The site on UreE, a bacterial urease accessory protein, posed a problem of mixed chemistry. Lysines and arginines were interspersed with acidic and hydrophobic side chains, so a binder had to complement charges and cover nonpolar surface across helices, strands and loops. All structures and effects described here were predicted by computer and evaluated at the interface, not measured.

Target sequence: MEKCYLIIDKIDKNKISDSISLSYEERFLRRKKLTSDNGLEFLVNLAETKSLSQNQAFKLDNDELIIIKLKKEKLLEITGENLMQLIWHIGNRHIPCEIKKNKIFIQNDKVIENMIKKLGGKIKLVEQTFTPEGGAYGIGRTHSHKH

Starting minibinder, 94 residues: NAMYDRIIAFFDDLIGEVERVARETSSSAVRDFLRDFASFLKREKRVFRHMYDPESESPEDERLLTRELRGLLEEYQREFGPIAARLFALAAAN

Predicted starting complex, target first:
Amino acid sequence: MEKCYLIIDKIDKNKISDSISLSYEERFLRRKKLTSDNGLEFLVNLAETKSLSQNQAFKLDNDELIIIKLKKEKLLEITGENLMQLIWHIGNRHIPCEIKKNKIFIQNDKVIENMIKKLGGKIKLVEQTFTPEGGAYGIGRTHSHKH
Amino acid sequence: NAMYDRIIAFFDDLIGEVERVARETSSSAVRDFLRDFASFLKREKRVFRHMYDPESESPEDERLLTRELRGLLEEYQREFGPIAARLFALAAAN
């Protein structure tokens, strides 16, 4: 089984041999067996937990690159007259959200859905890629505040 | 891997206790906080499951994985234990 110990950001397109499509939660990795889009099994074993992005790649021990793509996943599309208030409540709960001009997206979660409805938000289930704002879940876990 | 299973049990036990206290508390505000924390813990459990496989390739790999996961469990306990204790105390006061 191929091994991967390194994620790279500067990609030589001539070395891309495969791709892998990952959902938001699948982009937090430490040590995991993955299967590429072409069916190659490989073991990711990183020195530290990493949050991965589109256009990064897994560098295999054979120097081949597997480029990271985003997978479509079920999200709640939230609209309403007071989106700023909804965003504040979502942020206060450390819920990853993607913010657009007149709508926001969060992962499908029934408890949070009920909260949004109680606050006057309107919910629609959609299937799309998810790129939440820079306060990614892993960053929130470090608790950049104090003690 | 046994330590992997212990981390899953930690999350399941804590989520279960948080949800039980949420059902039993008379304060709707405290119940909402407890339900939000349970949702947060469920997301943390999913992230953990995506970061790690429970299976190992060798006895040495098993030992290294177990040592790493033990440290991670200690971190989860340090991070989430105090939050749960504060929320449970708030529920008991109401």

The binder met UreE with helix 2, helix 3 and the loop between them. Each mutant carried changes to the binder and was compared with the reference, the best design up to that point.

F33E replaced a helix 2 phenylalanine that had no stable contact with the target. The mutant was more likely to bind, by the model, and became the reference. E33 found no lasting partner either, so contacts did not explain the gain, although an extra acid may have suited this basic site.

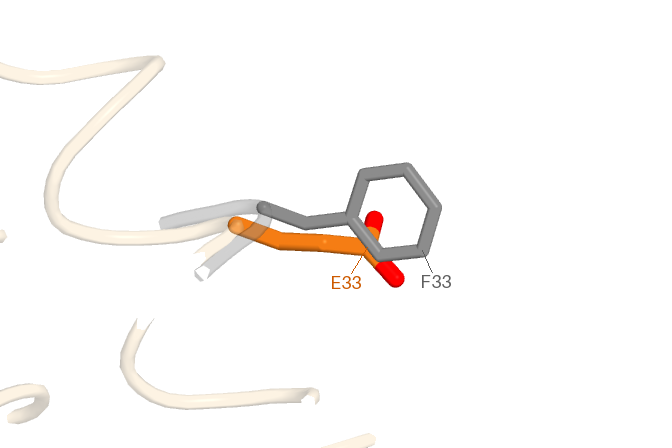
F33E, with the old side chain gray and the new one orange; target residues, blue in close-ups, were too distant to be drawn. Dashes in these pictures mark polar contacts in a single prediction; only those that persist from model to model count as bonds in the text.

R43I/Y76E altered R43 in helix 2, which hydrogen-bonded to the backbone of target R93, and Y76 in helix 3, which rested against target H143. The predicted loss was large, and the pair was dropped. The binder could no longer be placed reliably, perhaps because isoleucine lacked a side-chain hydrogen bond donor and glutamate an aromatic ring.

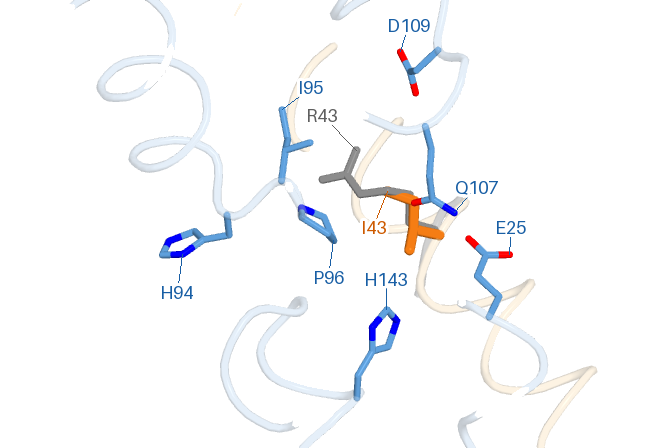
R43I with target residues including H94, I95, P96 and D109.

E44S/E79L removed two acids: E44 in helix 2 formed a salt bridge with target R141, while E79 in helix 3 hydrogen-bonded to target T142 and touched target H143. The model rated this mutant far less likely to bind. Its docking was uncertain, possibly for want of these polar contacts, but the two effects could not be separated.

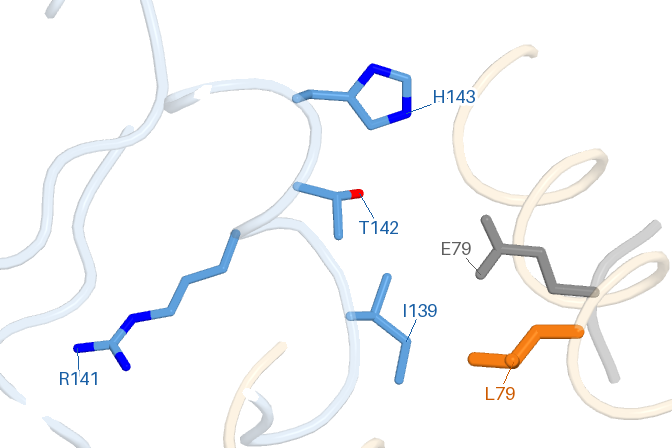
E79L beside target I139, R141, T142 and H143.

R43I/R46L exchanged two helix 2 arginines, R43 at the backbone of target R93 and R46 in a salt bridge with target E25. A large predicted loss followed. No dependable complex emerged, suggesting that aliphatic side chains could not stand in for one or both arginines.

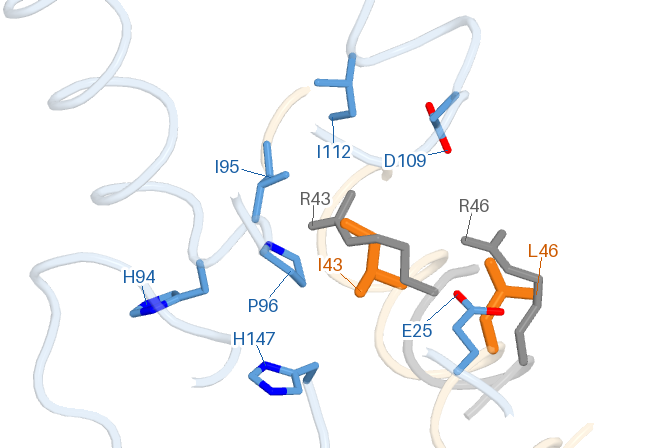
R43I/R46L near target E25, H94, P96 and D109.

Y76A cut the helix 3 ring that lay on target H143 back to a methyl group. Binding became far less likely in the model, which found no convincing placement. This single change implicated the tyrosine itself, whether through target contact or support of the binder's fold, and its removal could also have accounted for the R43I/Y76E result.

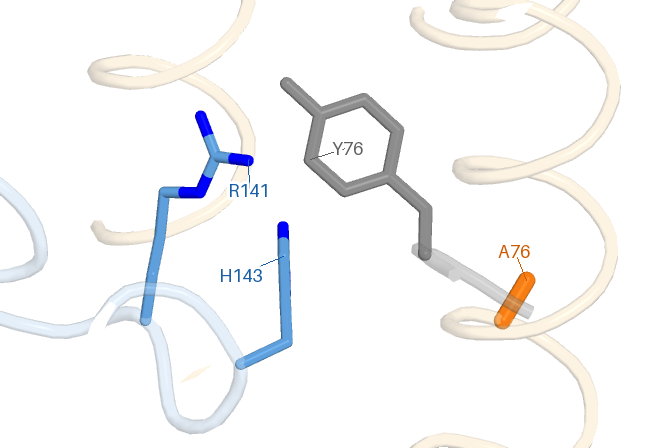
Y76A laid onto the reference's pose, with target R141 and H143.

R43M/E57A replaced the arginine bonded to the backbone of target R93, together with loop residue E57, which paired with target K3 and touched target L43. The result was a large predicted loss, with no trustworthy binding mode. Methionine kept much of arginine's length without its charge or donors. Suspicion fell on position 43, though it was not changed alone.

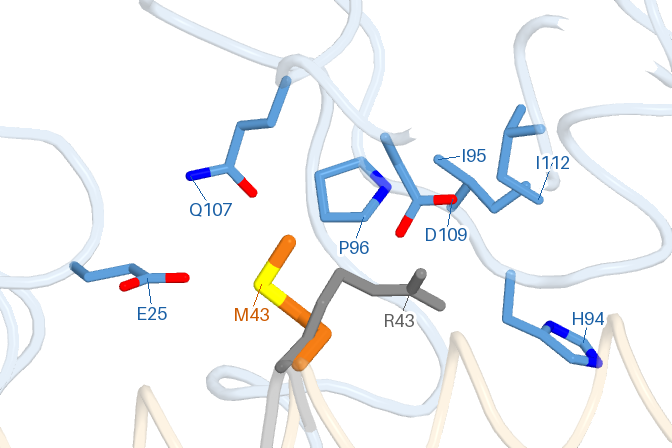
R43M among target H94, I95, P96, Q107 and D109.

L65H changed a helix 3 leucine that only grazed target R31. The prediction was essentially unchanged, and the F33E design stayed the reference. H65 sat more fully against R31, but binder E55, E57 and E68 lost contacts with target R31, K3 and R30, respectively, which may have cancelled any benefit.

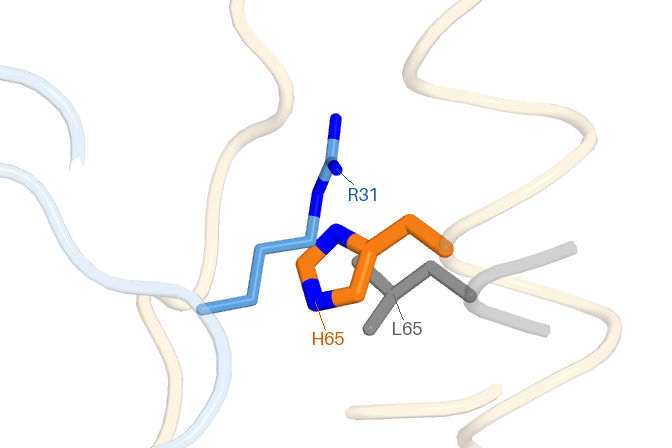
L65H next to target R31.

R46E/M51I reversed the charge facing target E25 and replaced M51 at the end of helix 2. The methionine nestled against target F28, L29 and T49, while its backbone bonded to that of target R30 and R31. This mutant was far less likely to bind, by the model. Its position was unresolved; repulsion from E25 and a poor fit of the branched isoleucine were both plausible causes.

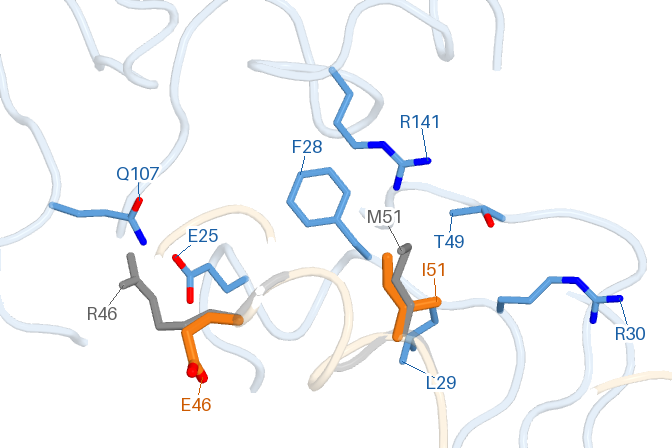
R46E/M51I laid onto the reference's pose, with target E25, F28, L29, R30 and T49.

E57W/E79Y put aromatic rings in place of E57, which contacted target K3 and L43, and E79, which contacted target T142 and H143. It brought a large predicted loss and could not be docked with confidence. Added bulk or lost polar contacts may have been responsible. Like E44S/E79L, it lacked E79, a suggestive but inconclusive overlap.

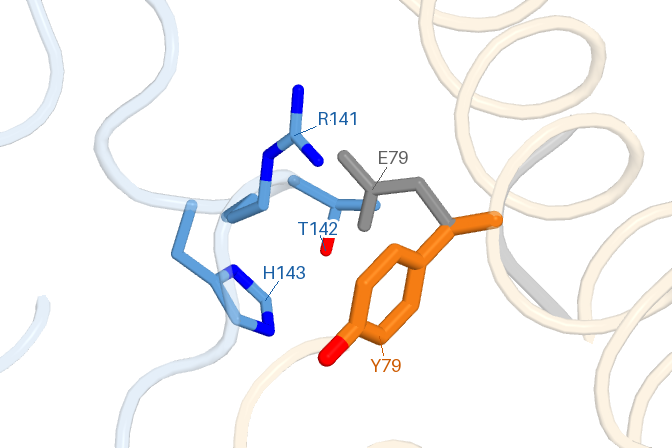
E79Y alongside target R141, T142 and H143.

F40R/R49G changed two helix 2 residues: F40 had no persistent target contact, and R49 hydrogen-bonded through its backbone to target K32. The pair gave a predicted gain and joined F33E in the reference. R40 now lay against target H94 and G49 kept the backbone bond, although binder M51 lost touch with target L29. The new contact may have helped, as may removing a positive charge near K32; neither was tested separately.

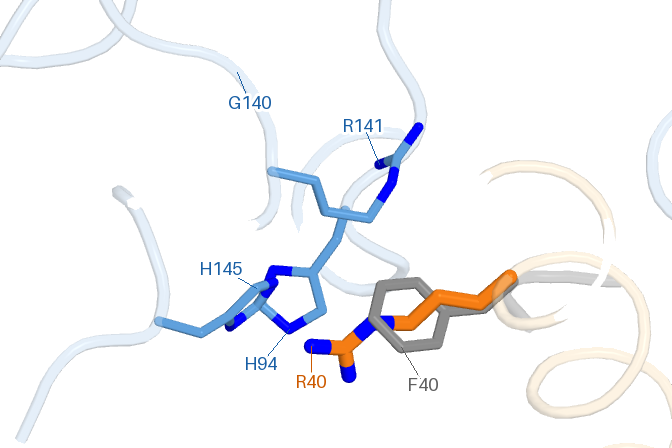
F40R with target H94, G140, R141 and H145.

D36L/Q77R replaced D36 in helix 2, salt-bridged to target R93, and Q77 in helix 3, which had no regular partner on the target. By the model, the mutant was far more likely to bind, and both changes were carried forward. L36 still touched R93 and also reached V111, I112 and M115 on a target helix, while R77 made no stable contact.

Binder E33 took over the salt bridge to R93, binder M51 regained target L29, and binder R43 traded a salt bridge with target D109 for contact with target P96. Covering the hydrophobic patch while keeping R93 paired was the likeliest explanation, although a contribution from Q77R could not be excluded.

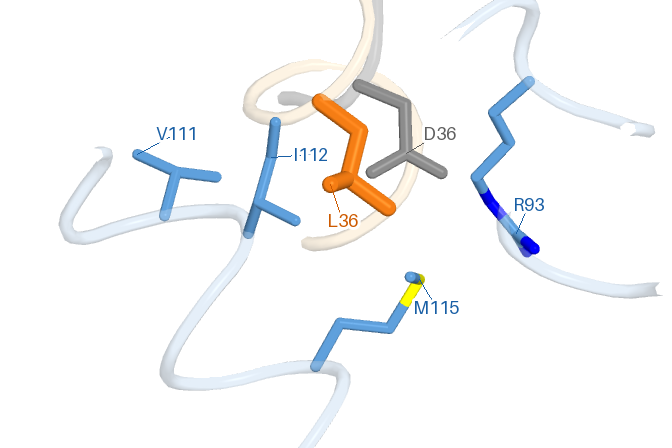
D36L facing target R93, V111, I112 and M115.

M51Y/D53Q altered the segment that bonded backbone to backbone with target R30 and R31. M51 also touched target F28 and L29, and loop residue D53 paired with target K32 and bonded to the backbone of target K33. The mutant showed a predicted loss and was set aside. The backbone bonds survived, but Y51 touched target T49 instead of L29, and Q53 lacked the salt bridge. Either difference may have outweighed new contacts from binder S39 and E57 to target V111 and Y5.

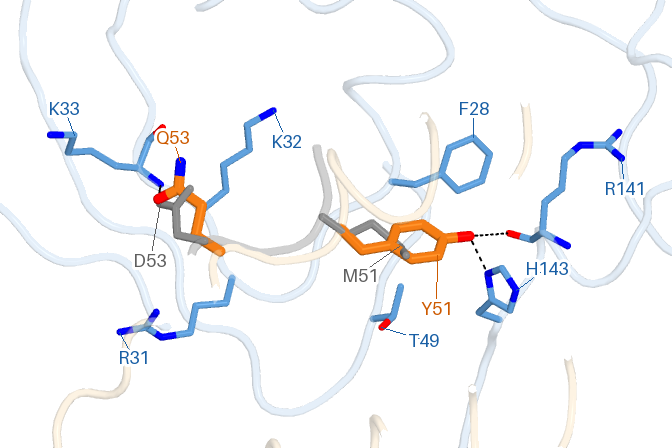
M51Y/D53Q by target F28, R31, K32, K33 and T49.

V47A shortened a helix 2 valine that leaned on target E25 and F28. Predicted binding held about level, and the change was not kept. A47 made no lasting contact, and binder R43 and M51 slipped off target P96 and L29. A new salt bridge from binder E79 to target R141 may have compensated.

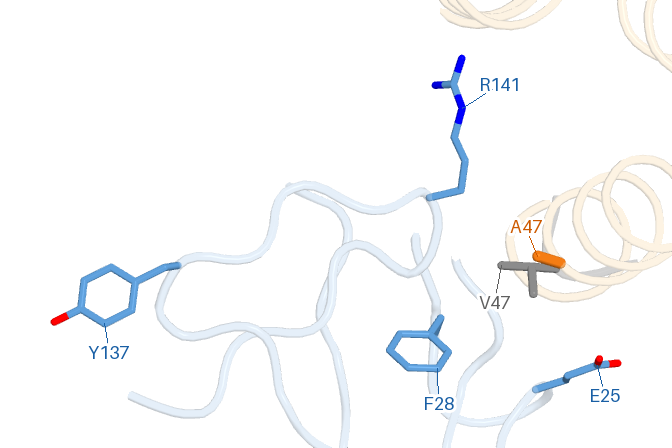
V47A near target E25, F28, Y137 and R141.

E57K reversed the charge of the loop glutamate that paired with target K3 and touched target L43. The model found it about as likely to bind as the reference, which was retained. K57 gave up both contacts and merely brushed target R31, so this salt bridge seemed dispensable. That hinted that the earlier losses with E57A and E57W owed more to their accompanying changes.

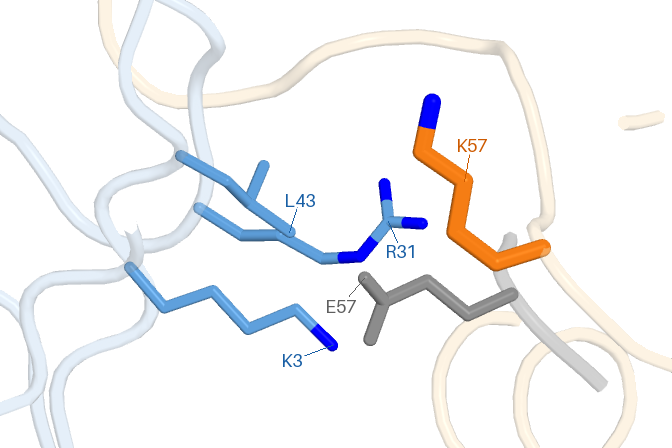
E57K with target K3, R31 and L43.

E44N/L65D replaced the acid paired with target R141 and the leucine lying against target R31. The predicted loss was large, and no reliable arrangement was found. Aspartate might have paired with R31, but it is short and poorly suited to helices; that, the missing E44 charge, or both may have mattered.

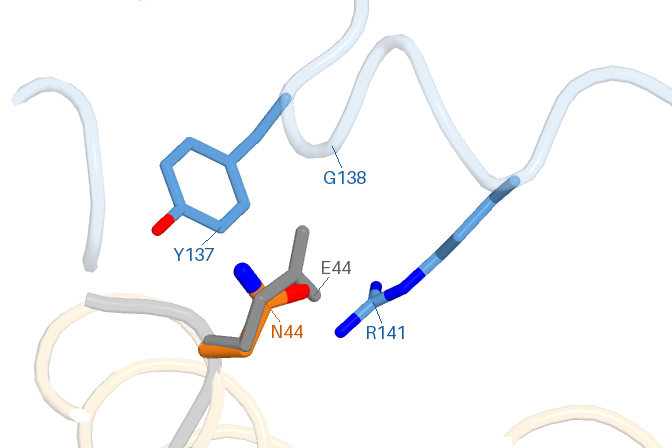
E44N laid onto the reference's pose, with target Y137, G138 and R141.

E44V/Y52D replaced the same partner of target R141, plus a loop tyrosine that rested on target R30. This mutant was less likely to bind, by the model, and was not adopted. D52 stayed against R30 and added a salt bridge, while V44 had no stable contact. The new ion pair apparently did not make up for the lost bridge or ring. Since the complex still formed in the model, losing E44 probably did not alone explain the larger losses with E44S and E44N.

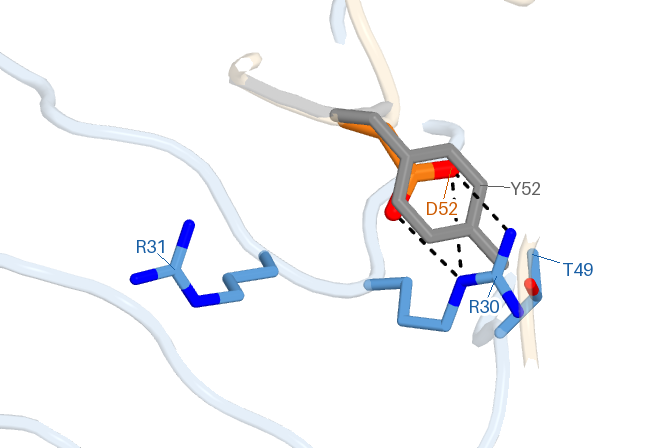
Y52D beside target R30, R31 and T49.

The best design overall was F33E/D36L/F40R/R49G/Q77R. It showed a large predicted gain over the start, with a confidently modelled interface.

Final sequence: NAMYDRIIAFFDDLIGEVERVARETSSSAVRDELRLFASRLKREKRVFGHMYDPESESPEDERLLTRELRGLLEEYRREFGPIAARLFALAAAN

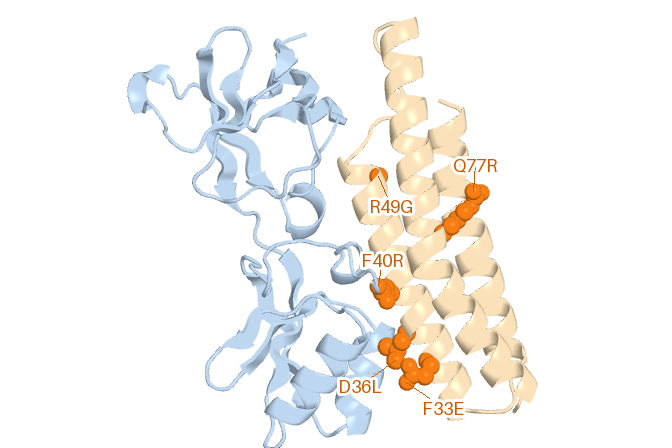
The whole final complex, with the target pale blue, the binder pale orange and side chains that differ from the start as orange spheres.

The predictions favored a binder with a hydrophobic side chain at 36 against target V111, I112 and M115, an acid at 33 for target R93, and arginine at 40 on target H94, though the changes at 36 and 40 each came paired with another. Tyrosine at 76, which lay against target R141 in the final model, had the clearest individual support. Evidence from double mutants favored keeping R43 at the target backbone around R93 and H94, R46 opposite target E25, and acids at 44 and 79 near target R141 to H143. It also favored M51 and D53, which combined backbone pairing with contacts to target F28 and K32.

Binder positions 47 and 57 tolerated alanine and lysine, respectively, and 65 tolerated histidine, all without predicted benefit. The changes to avoid, by the model, were removing the ring at 76 and, less certainly, stripping the charges at 43, 44, 46, 53 or 79, putting a branched or aromatic residue at 51, or placing aspartate at 52 or 65.